The target was 3-deoxy-manno-octulosonate cytidylyltransferase from Gammaproteobacteria.

Target sequence: MSFSVVVPARYASARLPGKALADLAGKPMVLRVAERCLLSAAGQVWVATDDQRIADAVGERCPVVMTRPDHPSGTDRLQEVVTQLGLADDDIIVNVQGDEPLIPPEVINQVAENLAANPDCQMATLCEPITAAGDLFSADICKVVFDNRGRALYFSRAPIPWDRTAFAKDREQLGDGEWWRHIGIYAYRAGFLHQFVNWPPAPLEKLESLEQLRALANGAAIHVAPACKDVPGGVDTPEDLERMRTLLRGGAHD

Starting nanobody, numbered sequentially along the chain: QVQLVESGGGLVQAGGSLRLSCTASGRTSDIILMAWFRQAPGKERDRVSAILRDDGDTWYHDSVKGRFTISRDNAKNTVYLQMNSLKPEDTAVYYCAALEFLGSVTEEGYDYWGQGTQVTVSS

Computed backbone of the complex, before any changes:
Amino acid sequence: MSFSVVVPARYASARLPGKALADLAGKPMVLRVAERCLLSAAGQVWVATDDQRIADAVGERCPVVMTRPDHPSGTDRLQEVVTQLGLADDDIIVNVQGDEPLIPPEVINQVAENLAANPDCQMATLCEPITAAGDLFSADICKVVFDNRGRALYFSRAPIPWDRTAFAKDREQLGDGEWWRHIGIYAYRAGFLHQFVNWPPAPLEKLESLEQLRALANGAAIHVAPACKDVPGGVDTPEDLERMRTLLRGGAHD
Amino acid sequence: QVQLVESGGGLVQAGGSLRLSCTASGRTSDIILMAWFRQAPGKERDRVSAILRDDGDTWYHDSVKGRFTISRDNAKNTVYLQMNSLKPEDTAVYYCAALEFLGSVTEEGYDYWGQGTQVTVSS
């Protein structure tokens, strides 16, 4: 089974301008992510960008797909990549964010393999257990519920599933239930991306600000499974960048 | 322009250990990643483990995780594969490979290959 990895990278970042080019131990962050993806089982690794500075920084080391600057989302950019590369409809693509230099290669492989093993699904993603009530009730954390076959039933910023008895009394402690945090790594079938970008944003998607709900609203199945390894946080802030520099200088990770 | 030479193969009983070495010579400065592949009789060549040369990040195929350890000595341009708890199904020719360009991690994407070293694990 073969899949491709696409690492999207834009110059603009609200909290850390030029983030994709930020130096991590002597290399731009986007190049570190692309090198990490070489440790996966992917057949091909691509950087997708709309900015020539990023293309120039990585182009002699990694293949670059130049995309339009005016895409409304990263998924629209990914569809352009599929078109430019001439991928077949059943080809599998994993979208690895350009700000996750410590993404475990096993997690990249897992999401691709899960999609390949589930032909009725158009997308695959991962989750991890929620162990603190504060996380369950945080609107910044996406929660997912799924059926016994690993099909997503819903994603929400709300605390789902609702423990009717416990949460009527106390929202500071989790009971005996299982709650799952969505991990925002995806595998897609290349052909599905053409459909996805032709659908208008769904009302559920707009309310939740969760793009994957467009797929569910149109009846597309999304596979979900617990991640096989802990997925470290990405780089969003200057503090994250310094933490990541420290980790890479020491060589300590998986 | 880069030559890879493996050593350390041989015959070992199940449960035993071997250490493979791969030394790179020539113009090695552009190597990004080195890997071990193996090919059992009648099977395709599969990647067993890989290591990024600059920062030492590693990858292991599930079939060897916990038993095999890849490591590097950049001063000697050498990569090692420590193989512990060997099983008969680990019997294969082991190849060292090196990659200079990030585009592909399949067999076809690797720029340099060693000649291979036989590992045989008897039951």

All structures and binding outcomes here were computed, not measured.

The first variant combined I32M in CDR1 with D57S in CDR2 and was predicted to bind far better than the starting design. Binder Ile32 had packed against target Glu35 and Arg61, and the longer, flexible methionine also reached Lys27 and Leu31. Ser57 replaced a salt bridge to target Arg36 with a hydrogen bond, while binder Thr106 lost contact with target Gly43. The wider packing may have helped, although neither mutation was tested alone. This variant became the working design.

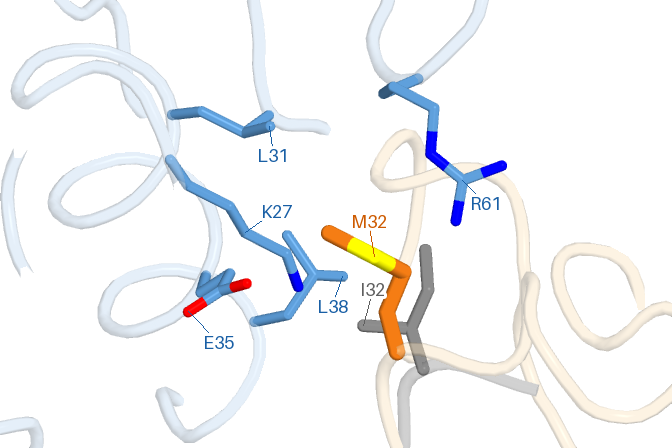
I32M near target Lys27, Leu31, Glu35 and Arg61, with the old side chain gray, the new one orange and target residues blue. The close-ups each come from a single predicted structure, whose polar contacts are dashed; only those that persist from model to model count as bonds in the text.

With D30G in CDR1 and G103L in CDR3, the predicted interface was far worse than that of the working design. Binder Asp30 had formed a salt bridge and a backbone hydrogen bond with target Arg61, and Gly103 had paired backbone to backbone with target Val45. The variant could not be placed reliably on the target. Either the lost charge or the added bulk could have been responsible, and both mutations were discarded.

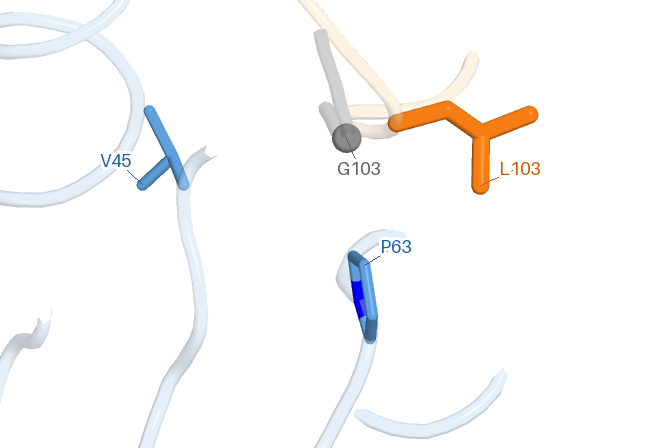
G103L beside target Val45 and Pro63.

According to the model, L99K in CDR3 probably lowered affinity sharply, and it was not kept. Binder Leu99 had only grazed target Leu38, whereas lysine packed against it, and binder Met32 lost its contacts with target Lys27 and Leu31. The cost of placing a charge beside a hydrophobic side chain may have outweighed the closer packing.

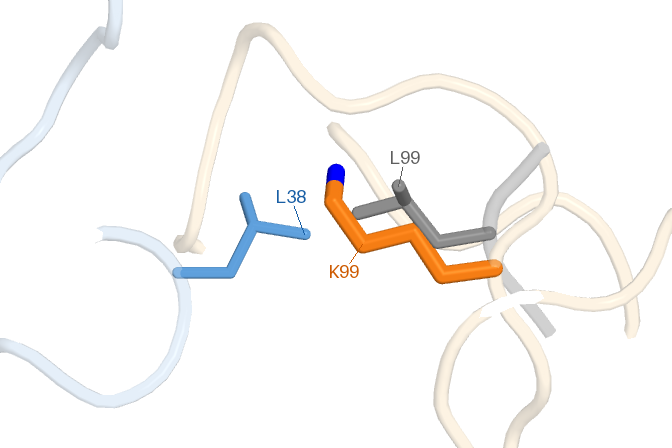
L99K beside target Leu38.

L33Y and G103W together greatly weakened predicted binding, leaving the working design unchanged. Binder Leu33 in CDR1 had rested on target Leu38, and Gly103 had lain against the strand carrying target Val45. No dependable binding mode emerged with the two aromatic rings, which suggested crowding at one or both positions.

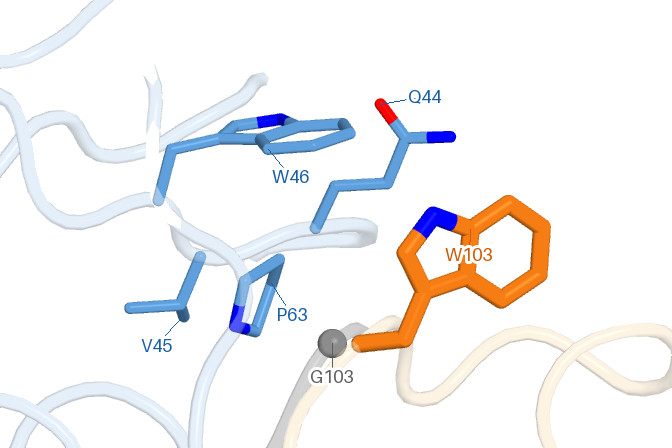
G103W near target Gln44, Val45, Trp46 and Pro63.

Following L33E and L102D, the modelled complex was far less stable. Both binder leucines had packed on target Leu38. Leu102 in CDR3 had also contacted target Leu31, Ala34, Glu35, Arg61 and Cys62, with a backbone hydrogen bond to Arg61. The variant had no well-defined pose and was dropped. Carboxylates were probably ill suited to this largely nonpolar patch, where they would shed water and lie near target Glu35.

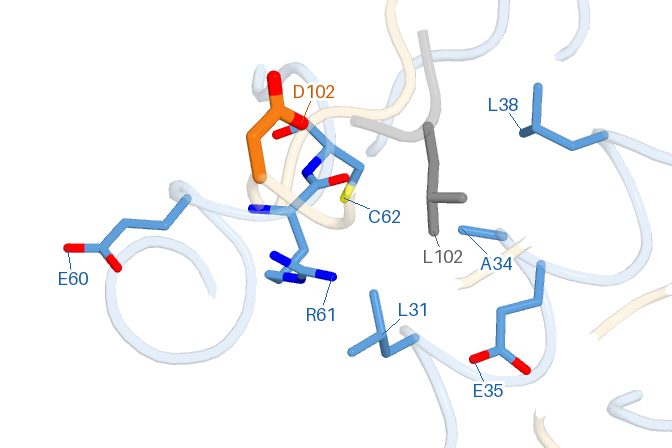
L102D laid onto the earlier design's pose, near target Leu31, Ala34, Glu35 and Leu38.

Once L33I and A50G were made, the predicted interaction was weakened, and the pair was set aside. Binder Ile33 retained the contact with target Leu38 and added Leu39, while position 50 in CDR2 only brushed target Leu39 as either alanine or glycine. These contacts did not explain the decline.

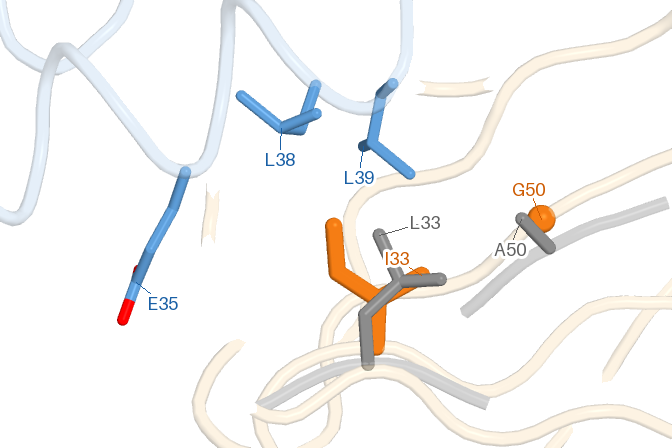
L33I and A50G near target Glu35, Leu38 and Leu39.

The variant carrying M32I and G103F was predicted to be a far worse binder than the working design and was not retained. Restoring isoleucine at binder position 32 gave up target Lys27, Leu31 and Arg61, leaving only Glu35. Phe103 kept the backbone bond to target Val45 and packed on Gln44, Trp46 and Pro63. A ring could therefore be accommodated here, but its new contacts brought no net benefit alongside the reversion.

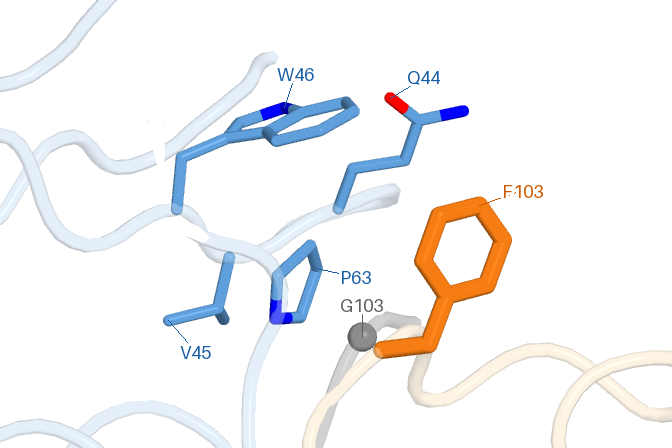
G103F against target Gln44, Val45, Trp46 and Pro63.

For L102I with V105T, both in CDR3, the predicted interface was about equal to that of the working design. Binder Ile102 kept the backbone bond to target Arg61 but traded packing on Leu31 and Arg61 for Val45. Binder Val105 had contacted target Leu38 and Ala41, whereas threonine contacted Leu38 and Ala42 and hydrogen-bonded to the Ala42 backbone. Binder Leu99 gained packing on target Leu38, and Met32 lost target Lys27. Gains and losses apparently balanced, and the working design stood.

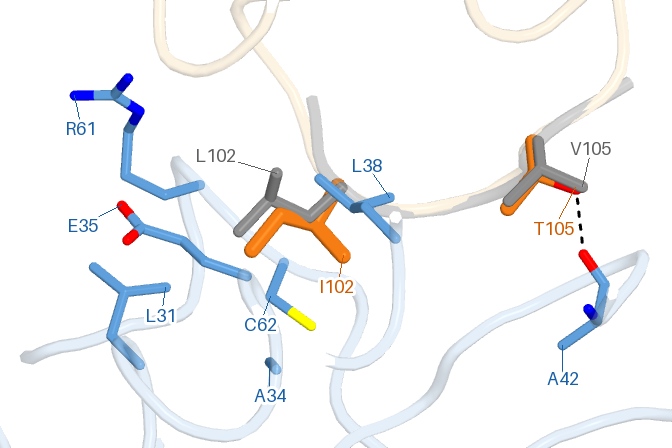
L102I and V105T near target Leu31, Leu38, Ala42, Arg61 and Cys62.

In the model, I51L with L52R in CDR2 probably reduced affinity substantially, so neither was adopted. Binder Ile51 had made no consistent target contact, whereas Leu52 had packed on target Glu35 and Leu39. The variant could not be positioned with confidence. Arginine was the likelier cause because it altered a contact residue, but this pair could not establish that.

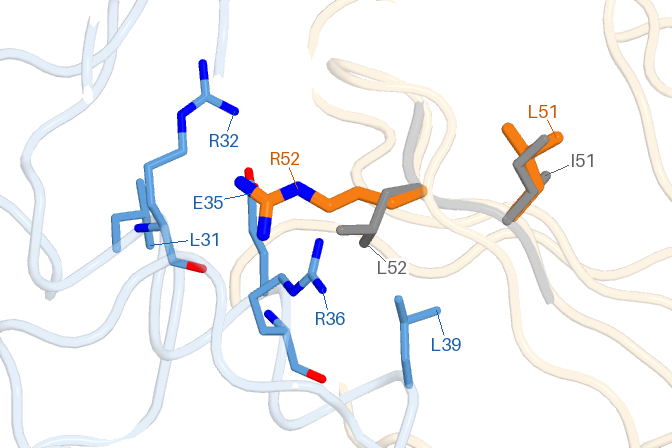
I51L and L52R laid onto the earlier design's pose, near target Arg32, Glu35, Arg36 and Leu39.

L102I combined with V105A strengthened predicted binding, and this variant became the working design. Binder Ile102 exchanged target Leu31 for Val45 and kept its other contacts. Ala105 retained target Leu38 and Ala41, and added packing and a backbone-to-backbone hydrogen bond with Ala42. Binder Trp59 and Leu99 gained contacts with target Pro105 and Leu38, respectively, while Met32 lost target Lys27 and Leu31. Only position 105 differed from the earlier L102I and V105T variant, so alanine was favored over threonine, perhaps because its small size let the backbones approach.

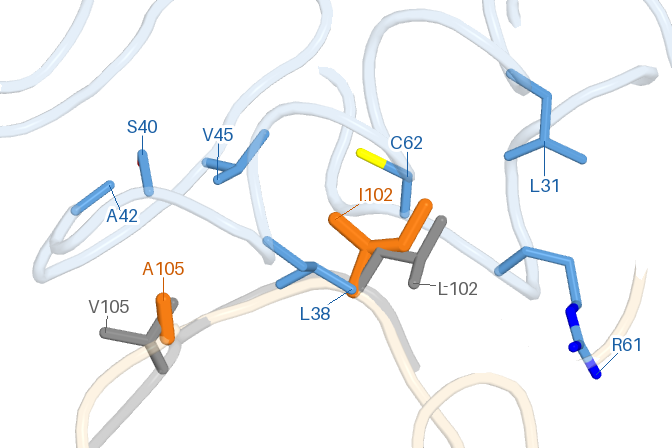
L102I and V105A near target Leu38, Ala42, Val45, Arg61 and Cys62.

After E100A in CDR3, the modelled complex was about equally stable, and the mutation was not carried forward. Both glutamate and alanine at this binder position made only marginal contact with target Arg61, suggesting that the glutamate's charge contributed little.

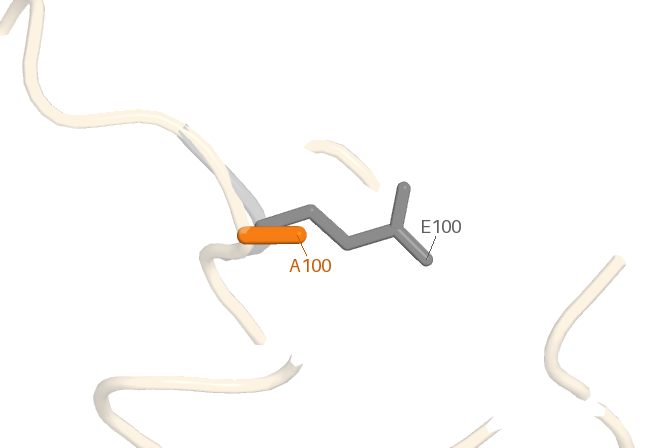
E100A, with no target residue close enough to be drawn.

With A50W in place, the predicted interaction was severely undermined, and alanine was kept. Binder Ala50 had lain just within reach of target Leu39, but tryptophan packed on target Asp56 and Gly59 in a shifted pose. Binder Leu33 lost target Leu38, and framework Arg47 lost its hydrogen bonds to the target backbone at Leu38 and Leu39. The indole was probably too large for the original arrangement.

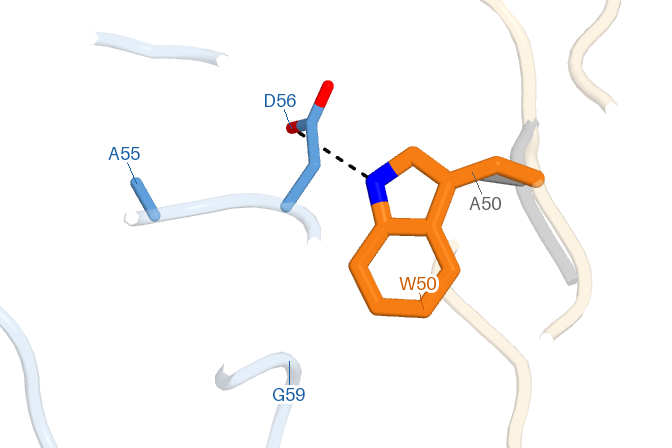
A50W near target Ala55, Asp56 and Gly59, with the old binder laid onto the new pose.

The I102G and G103L variant was expected to bind far more weakly than the working design and was discarded. The backbone bonds to target Arg61 and Val45 survived, but binder Gly102 lost all of the isoleucine's packing. Leu103 reached target Trp46 and Pro63, while binder Leu99 and Ala105 lost target Leu38 and Ala41, respectively. Backbone pairing and the new leucine contacts apparently could not replace a hydrophobic anchor at 102, although the leucine may have carried its own cost.

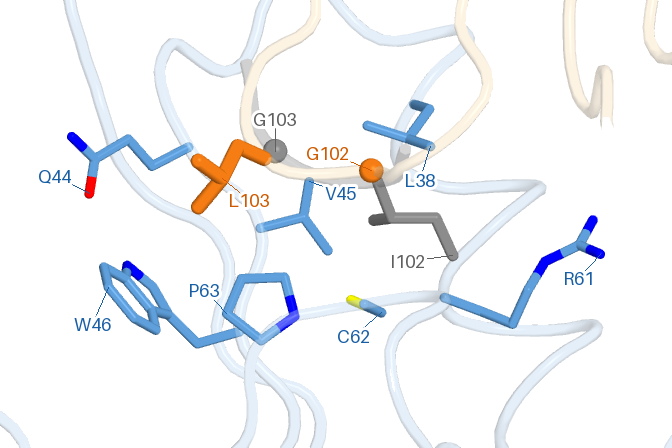
I102G and G103L near target Leu38, Val45, Trp46, Arg61 and Pro63.

For L52R alone, the predicted interface was far poorer, and the working design was retained. Binder Leu52 had covered target Glu35 and Leu39, and arginine again gave no reliable pose, showing that I51L was not needed for this effect. Although arginine might have paired with target Glu35, its length and charge probably fitted badly beside Leu39, Arg32 and Arg36.

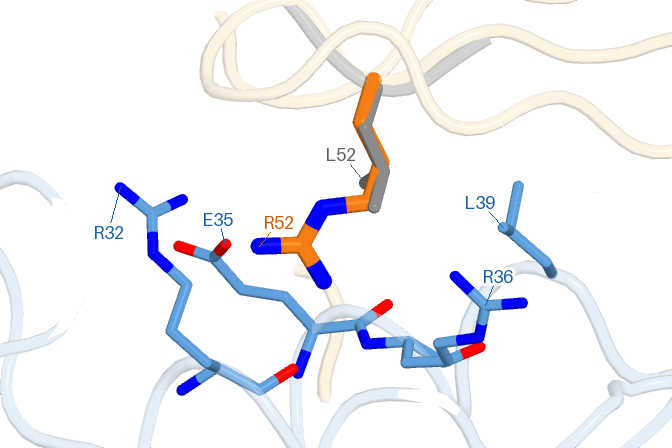
L52R laid onto the earlier design's pose, near target Arg32, Glu35, Arg36 and Leu39.

The model indicated that D55F with S57D, both in CDR2, probably left affinity about unchanged, and the pair was not taken up. Binder Asp55 had skimmed target Leu248, Gly251 and His253, whereas phenylalanine packed on Ala25, Arg32 and Leu248. Asp57 restored the salt bridge to target Arg36. Binder Asp54 also gained packing on target Arg32, and Glu100 a backbone hydrogen bond to target Arg61. Either these additions mattered little or the two mutations offset each other.

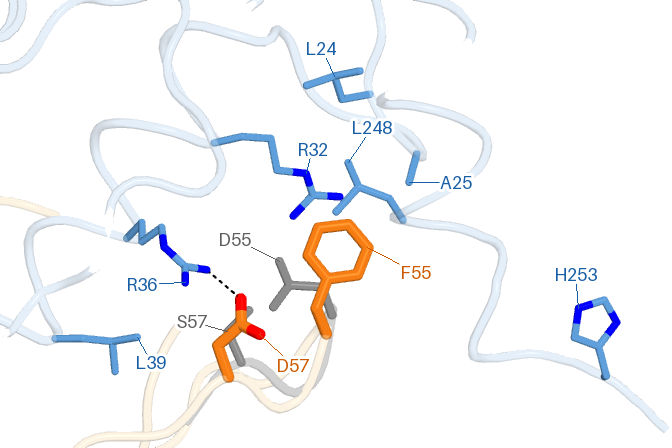
D55F and S57D near target Ala25, Arg32, Arg36 and Leu248.

E100D in the binder strengthened predicted binding and was carried forward. Like glutamate, the shorter aspartate made only slight contact with target Arg61, so local contacts did not explain the gain. Binder Asp30 lost its salt bridge to target Arg61, while framework Arg72 gained a hydrogen bond to the target Ala252 backbone and Asn74 packed on target Asp254. A small change in loop shape may have been involved.

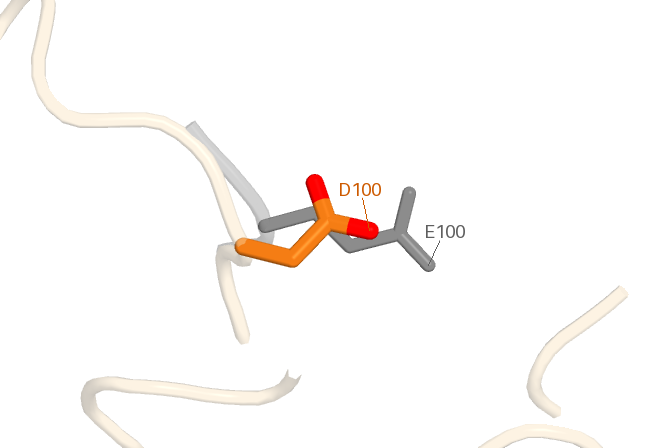
E100D, with no target residue near enough to be shown.

The best design carried I32M, D57S, E100D, L102I and V105A. It had a confidently modelled interface and was predicted to bind far better than the starting nanobody.

Final sequence: QVQLVESGGGLVQAGGSLRLSCTASGRTSDIMLMAWFRQAPGKERDRVSAILRDDGSTWYHDSVKGRFTISRDNAKNTVYLQMNSLKPEDTAVYYCAALDFIGSATEEGYDYWGQGTQVTVSS

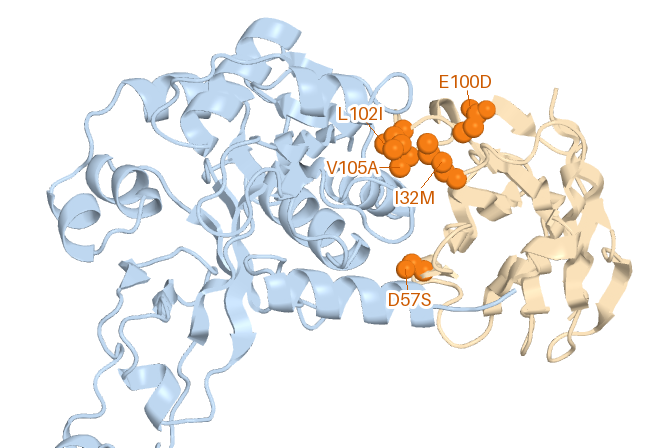
The final complex, with the target pale blue, the binder pale orange and side chains that differ from the start as orange spheres.

Overall, the predictions favored nonpolar coverage of the target helix bearing Glu35, Leu38 and Leu39, supplied by binder Met32, Leu33, Leu52, Trp59, Leu99 and an isoleucine or leucine at 102. Binder Phe101 covered the target loop from Glu60 to Pro63. Backbone bonds from binder Ile102, Gly103 and Ala105 to target Arg61, Val45 and Ala42 held CDR3 in place, with alanine preferred to threonine at 105 and aspartate to glutamate at 100. Around this core, binder Arg47 bonded to the target backbone from Leu38 to Ser40, Asp54 paired with target Lys27 and Arg32, and Ser57 bonded to target Arg36.

The predictions argued against arginine at binder position 52, lysine at 99 and tryptophan at 50. Acidic residues at 33 and 102, glycine at 102 and bulky replacements for Gly103 also appeared unfavorable, though each was tested only alongside another mutation.